User: How can a nanobody grip a site where greasy and aromatic side chains lie among charged and polar ones, across strands and loops? The target is a Streptomyces DNA primase/polymerase bifunctional N-terminal domain-containing protein.

Target sequence: MNTESDRANLGWVPASGHQLRMAGVHFDAVRVDGETGRDLADLMERLTGGRPGPVIAEANGRRSTYFLVPPGSTGHRPWPREAERLTGGPGRVSYVLVPALYGWTWPLSWRCVPTPDGHLVHALLLRNALAALLATVGRAAPGTVRPFGG

Starting nanobody: QVQLQESGGGLVQAGGSLRLSCTTSGFTSSILLMSWFRQAPGEEREFVGEIGFSDGSARYADSVKGRFTISRDNAKNTFYLQMNSLKTEDTAVYYCARWTLDNLDDDPSETSGPWGQGTQVTVSS

Backbone model:
């Protein structure tokens, strides 16, 4: 049974399919494309003992990973270029596509589901984890001799 | 490209009511959400309210909550903004915007076309 506060926090998750939610209201988002985003989600799960906060995965297009963070939490710190910040504010309009918890939601799914207590991804931890991941990728094996794009 | 047409603006006395309409044409993709914004001279564009296409859920800015209501007529591809108990600070150009999966590209604000021509609402004291 959900408490009143838990129901309020889950009010932004649609009942079915997917729906746009404006950044700056209940959350902001950080988008990281491709395998870097998936690796970042793996790292965040390890760093947080399996509870990094809500993370959305997109199966098509840029195959993005969206980390839902507290509104305003990505402000004054610089972020690596691989991170795209989706925020609100004066003159700024950003919407984030949010899937339901159940049913058919393609191309989106929850990589890490939101919890009833409304816990969101810790923005500073996320930023530092991304920076560490990128430093490791830069030192790791070169892979095939091909350069990796952005 | 899908065109948005706002209508129903005009001059109204404070305390009065207006109903704005937003009609889409040329639509080829599913609309996920429709929203209303407004912009007064010299100010940034301000969120007024939104309505989800699939679930009909609506959300409003605190400044208009309880006075404005968004509704839709899906059969006519028309969304409405009912504006009651109007105040002089509601004076602005009102814009509707539509949001689709096609707007989820890397630069969705540029491809969304949320900014129609707008309709002027002037509330006199």
């Amino acid at each position: 049974m959900n408490t009143e506060s838990d129901r309020a926090n889950l009010g932004w998750v649609p009942a079915s399919g997917h729906q746009l939610r404006m950044a700056g209201v209940h959350f902001d988002a950080v988008r990281v494309d491709g395998e870097t985003g998936r690796d970042l989600a793996d790292l965040m799960e390890r760093l947080t003992g399996g509870r990094p906060g809500p993370v959305i995965a997109e199966a098509n297009g840029r195959r993005s990973t969206y980390f839902l963070v507290p509104p305003g939490s990505t402000g004054h710190r610089p972020w690596p270029r691989e991170a795209e910040r989706l925020t609100g504010g004066p003159g700024r309009v950003s919407y984030v596509l949010v899937p339901a918890l159940y049913g058919w939601t393609w191309p989106l799914s929850w990589r890490c589901v939101p919890t009833p207590d409304g816990h969101l991804v810790h923005a500073l931890l996320l930023r530092n984890a991304l920076a560490a991941l990128l430093a490791t990728v830069g030192r790791a094996a070169p892979g095939t001799v091909r350069p990796f794009g952005g | 490209q899908v065109q948005l047409q706002e209508s129903g603006g005009g001059l109204v006395q404070a305390g009065g009511s207006l109903r704005l309409s937003c009609t889409t044409s040329g639509f080829t993709s599913s609309i996920l959400l429709m929203s209303w914004f407004r912009q007064a001279p010299g100010e940034e564009r301000e969120f007024v309210g939104e309505i989800g296409f699939s679930d009909g859920s609506a959300r409003y800015a605190d400044s208009v909550k309880g006075r404005f209501t968004i509704s839709r007529d899906n059969a006519k591809n028309t969304f409405y903004l009912q504006m009651n108990s109007l105040k002089t600070e509601d004076t602005a150009v009102y814009y509707c915007a539509r949001w689709t999966l096609d707007n989820l590209d890397d630069d969705p604000s540029e491809t969304s076309g949320p900014w129609g021509q707008g309709t002027q609402v002037t509330v006199s004291s």

Advisor: In general, it has to cover nonpolar surface while giving partners to any polar groups it shields from water. All structures and binding effects here come from computation, not experiment. Numbering runs sequentially along each chain, without an antibody scheme.

User: Call the best design so far the template. What happens with threonine in place of its Glu50, a CDR2 residue that hydrogen-bonds to target Tyr95?

Advisor: Predicted binding is reduced, and no reliable pose emerges. Threonine is probably too short to reach the tyrosine hydroxyl.

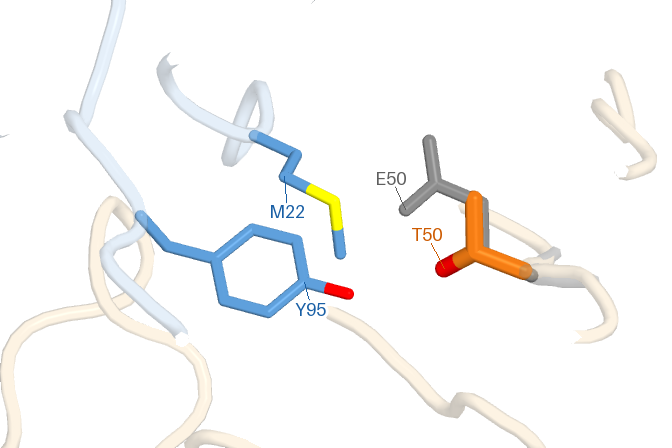
Threonine (orange) in place of Glu50 (gray), overlaid on the template pose, with target Met22 and Tyr95 (blue). Only one of the repeated predictions is pictured each time, with dashes for its possible hydrogen bonds; the text counts only contacts that most of the models share.

User: And tryptophan in place of that same Glu50?

Advisor: It scores far below the template, with no dependable placement. The bulky ring cannot accept a hydrogen bond as glutamate does, and may crowd target Tyr95.

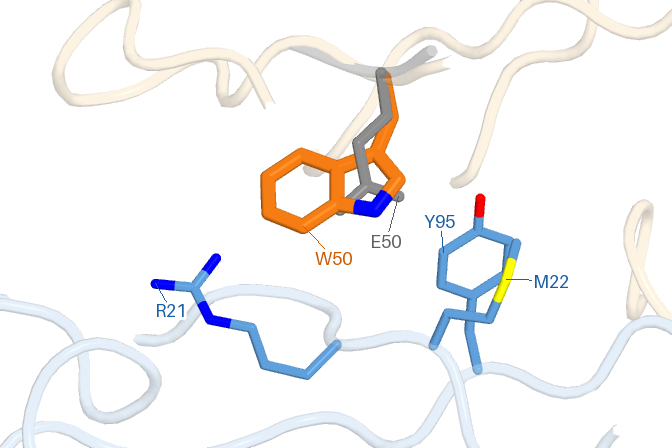
Tryptophan in place of Glu50, overlaid on the template pose, with target Arg21, Met22 and Tyr95.

User: In CDR3, Trp99 rests against target Val93 and Tyr95. What about isoleucine in its place?

Advisor: That is predicted to diminish binding greatly. The pose is uncertain, but the result suggests that hydrophobicity cannot make up for losing the broad ring.

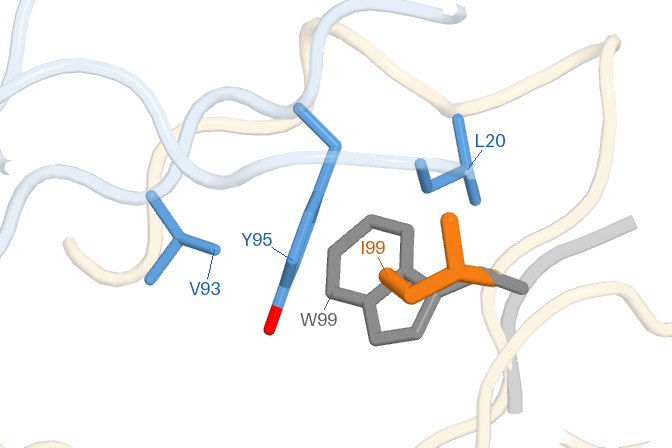
Isoleucine in place of Trp99, overlaid on the template pose, with target Leu20, Val93 and Tyr95.

User: How does isoleucine fare in place of Leu32, which sits in CDR1 against target Leu20?

Advisor: It is predicted to be deleterious, and the binder finds no convincing position. Branching nearer the backbone may spoil the fit.

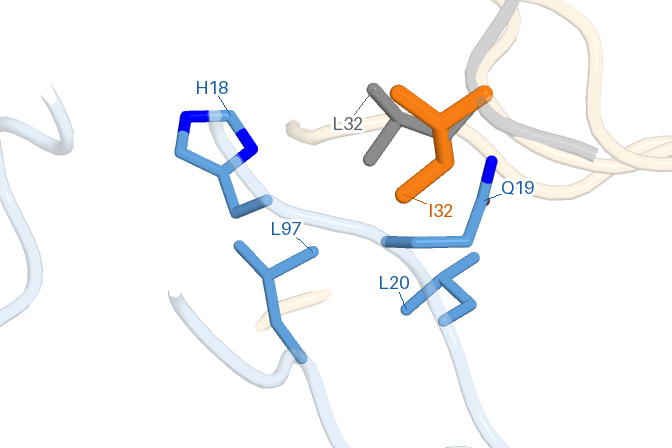
Isoleucine in place of Leu32, overlaid on the template pose, with target His18, Gln19, Leu20 and Leu97.

User: What about methionine in place of Arg59, a CDR2 residue that only grazes target Met22 and Val25?

Advisor: Predicted binding is sharply reduced, leaving no trustworthy pose. Such light contacts do not explain so large a loss.

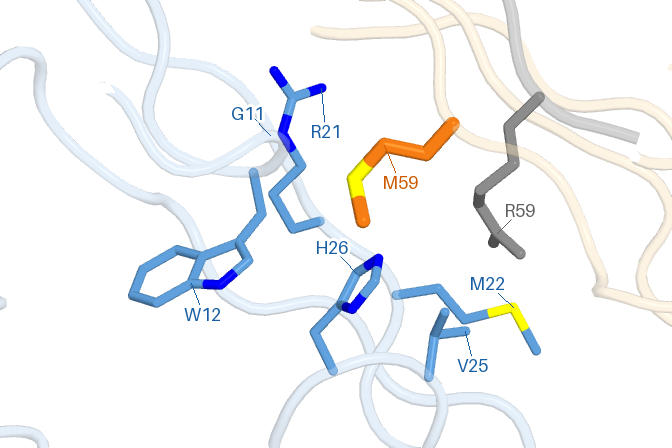
Methionine in place of Arg59, with target residues including Arg21, Met22 and Val25.

User: Back at the contact with target Leu20, what does serine do in place of Leu32?

Advisor: It scores below the template, and its placement is unresolved. Since isoleucine also loses, this position seems to need leucine's shape as well as its greasiness.

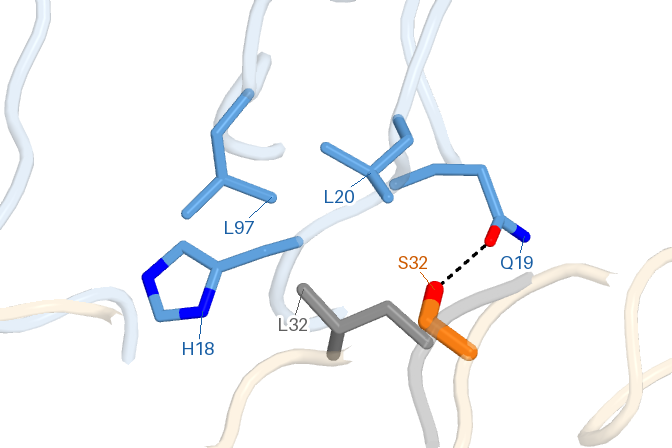
Serine in place of Leu32, with target His18, Gln19, Leu20 and Leu97.

User: Asp105 in CDR3 brushes target Arg31. What about arginine in its place?

Advisor: This substitution is predicted to boost binding and enters the template. The arginine holds no consistent target contact, so the reason is unclear, though removing a negative charge near target Glu58 may help.

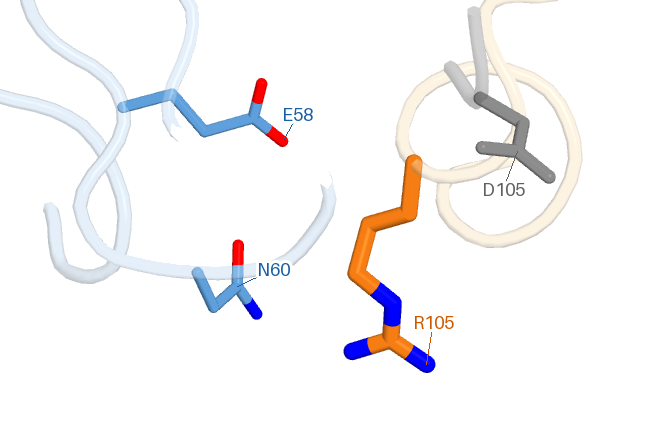
Arginine in place of Asp105, the earlier binder overlaid on the new pose, with target Glu58 and Asn60.

User: And lysine in place of Glu50, the partner of target Tyr95?

Advisor: That is predicted to be strongly deleterious, with no credible pose. Lysine reverses the charge and cannot accept a hydrogen bond. Together with threonine and tryptophan, it points to a need for an acceptor with glutamate's reach.

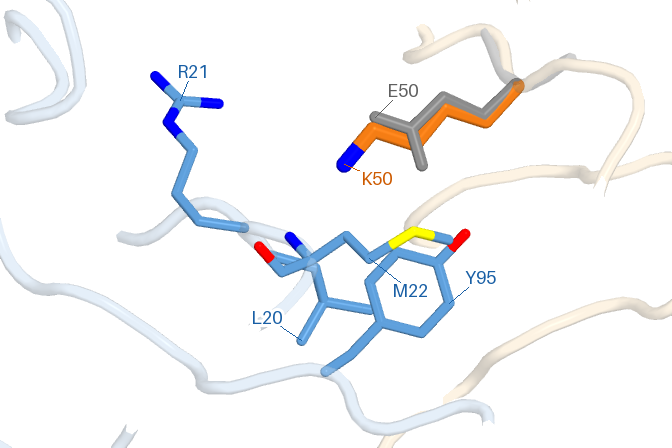
Lysine in place of Glu50, overlaid on the template pose, with target Leu20, Arg21, Met22 and Tyr95.

User: In the current template, CDR3's Leu104 just skims target Leu97. How does valine do in its place?

Advisor: Predicted binding is improved, and valine is kept. The pose shifts, setting Val104 against target Leu20 and Tyr95. Binder Arg105 now forms a salt bridge with target Glu58 and hydrogen-bonds to the backbone of target Asn60, while its own backbone bonds to target Arg31. The smaller side chain may let the loop settle closer.

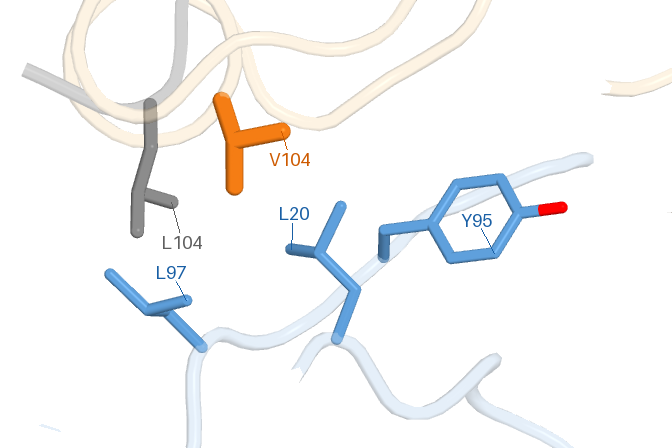
Valine in place of Leu104, with target Leu20, Tyr95 and Leu97.

User: What of proline in place of Asp106, a CDR3 residue lightly touching target Arg31 and Arg62?

Advisor: The variant scores far below the template. Proline has no lasting target contact, binder Leu101 leaves target Leu97, and binder Arg105 loses its hydrogen bonds to Arg31 and Asn60. Framework Glu44 does gain one to the backbone of target Gly91. Proline's rigidity probably distorts CDR3.

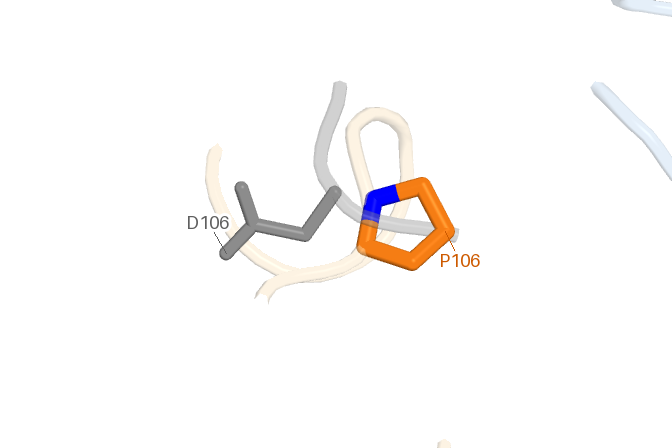
Proline in place of Asp106, the earlier binder overlaid on the new pose.

User: Gly52 in CDR2 has no stable contact with the target. What about threonine in its place?

Advisor: It is predicted to be beneficial and carries forward. Threonine just reaches target Gln19. It may fill a small gap or steady CDR2, though that faint contact explains little.

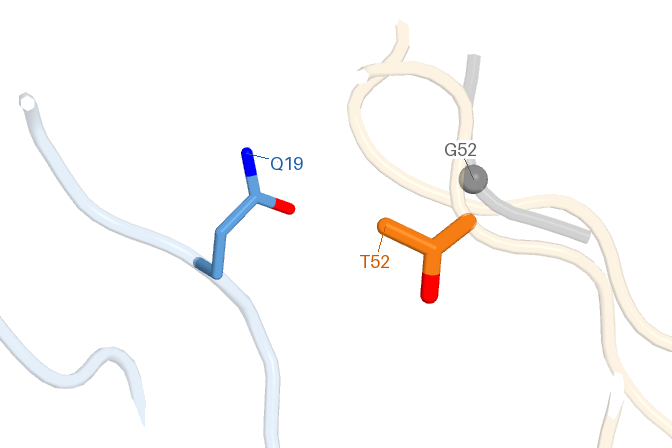
Threonine in place of Gly52, with target Gln19.

User: One trial pairs threonine in place of Ala58 with serine in place of Pro108. Ala58, in CDR2, has no regular target partner. Pro108, in CDR3, lies against target Arg31 and Leu86 and shares a backbone hydrogen bond with Tyr95. What follows?

Advisor: The pair scores above the template, and both stay. Neither new residue holds a target contact, but binder Thr52 now presses against target Gln19, binder Asp55 hydrogen-bonds to it, and binder Glu44 meets target Pro90. Binder Arg105 gives up its backbone bond to Arg31 and its packing against Leu97. The binder may be settling toward CDR2, though neither substitution can be credited alone.

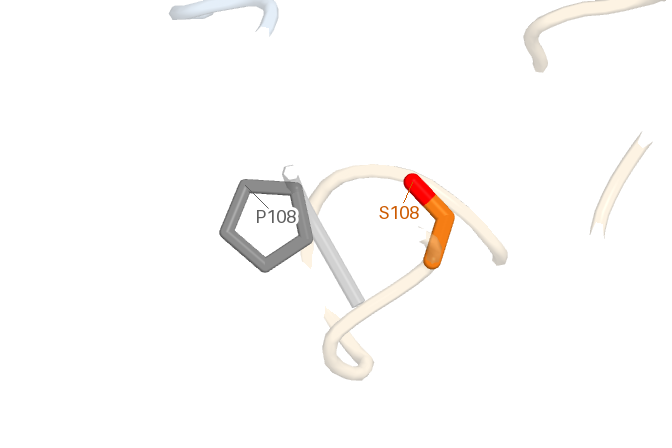
Serine in place of Pro108, the earlier binder overlaid on the new pose.

User: What about tyrosine in place of both Ser54 and Arg59 in CDR2? The serine hydrogen-bonds to target Gln19, and the arginine now leans on target Met22.

Advisor: Together they are predicted to diminish binding severely, and no clear pose results. Two large rings may crowd this edge. Their effects cannot be separated, although the methionine trial suggests that losing Arg59 could be enough.

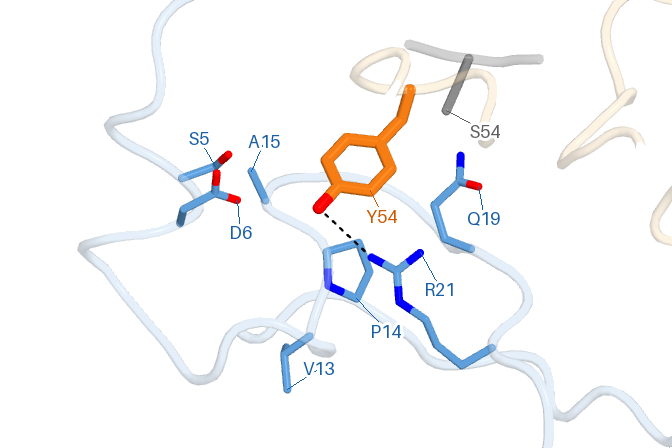
Tyrosine in place of Ser54, with target residues including Pro14, Gln19 and Arg21.

User: And tyrosine in place of Leu32, with lysine in place of Arg105? Leu32 contacts target Leu20. Arg105 packs and pairs its charge with target Glu58, hydrogen-bonds to Asn60, and bonds through its backbone to Arg62.

Advisor: Predicted binding is reduced. Tyr32 spreads over target Gln19, Leu20 and Leu97, but Lys105 keeps only the salt bridge, and binder Asp55 loses its bond to Gln19. Lysine may be a poor stand-in for arginine's hydrogen bonding, though tyrosine could share the blame.

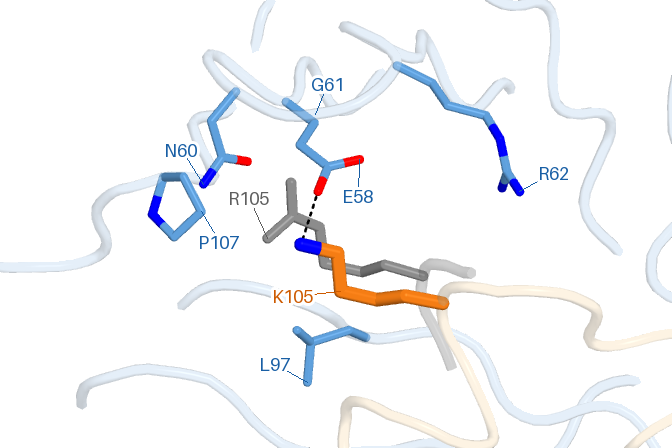
Lysine in place of Arg105, with target residues including Glu58, Asn60 and Arg62.

User: The template's Trp99 now lies across target Leu20, Val93 and Tyr95. How does serine fare in its place?

Advisor: It scores far below the template, and where the binder sits becomes uncertain. Small, polar serine probably leaves that patch uncovered. As with isoleucine, the loss suggests that this position needs tryptophan's wide aromatic face.

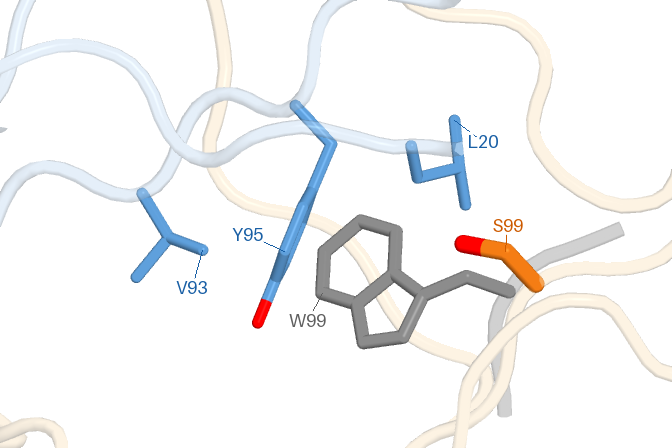
Serine in place of Trp99, overlaid on the template pose, with target Leu20, Val93 and Tyr95.

User: What happens with glycine in place of Asp55 and histidine in place of Asp106? Asp55, in CDR2, hydrogen-bonds to target Gln19, while Asp106 grazes target Arg62.

Advisor: The combination is predicted to be deleterious. His106 still only brushes Arg62, Gly55 keeps no contact, and binder Ser54 also loses its bond to Gln19. Losing both bonds is a plausible cause, but histidine may contribute.

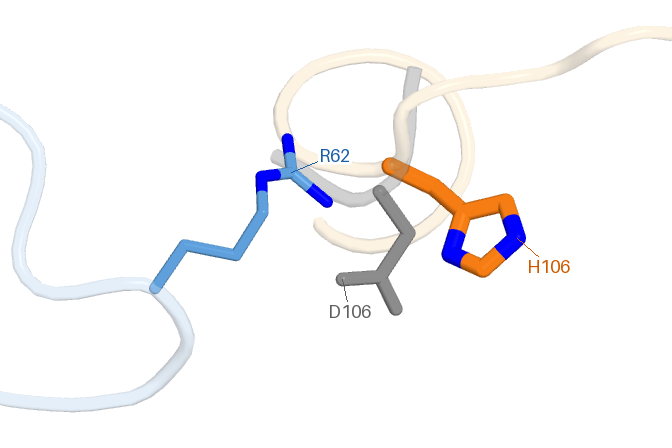
Histidine in place of Asp106, with target Arg62.

User: Which design is best overall?

Advisor: It carries threonine in place of Gly52 and Ala58, valine in place of Leu104, arginine in place of Asp105 and serine in place of Pro108. It scores far above the start, and its interface is predicted with confidence.

Its sequence: QVQLQESGGGLVQAGGSLRLSCTTSGFTSSILLMSWFRQAPGEEREFVGEITFSDGSTRYADSVKGRFTISRDNAKNTFYLQMNSLKTEDTAVYYCARWTLDNVRDDSSETSGPWGQGTQVTVSS

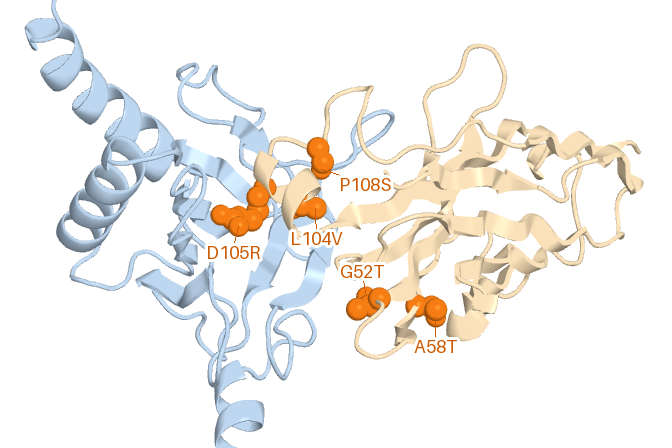
The final complex, target pale blue and binder pale orange, with changed side chains as orange spheres.

User: So what does this target want from a binder?

Advisor: The predictions favor a hydrophobic center over target Leu20, Met22, Val93 and Tyr95. The binder supplies leucines at 32 and 33, phenylalanines at 37 and 47, a broad tryptophan at 99 and a compact valine at 104, with Glu50 hydrogen-bonding to Tyr95.

Around that center, they favor binder Arg59 against target Met22, small polar residues at 52, 54 and 55 around target Gln19, and binder Arg105 engaging target Glu58, Asn60 and Arg62. They disfavor replacing the binder's Glu50, Arg59 or Leu32, shrinking Trp99, and putting proline at 106.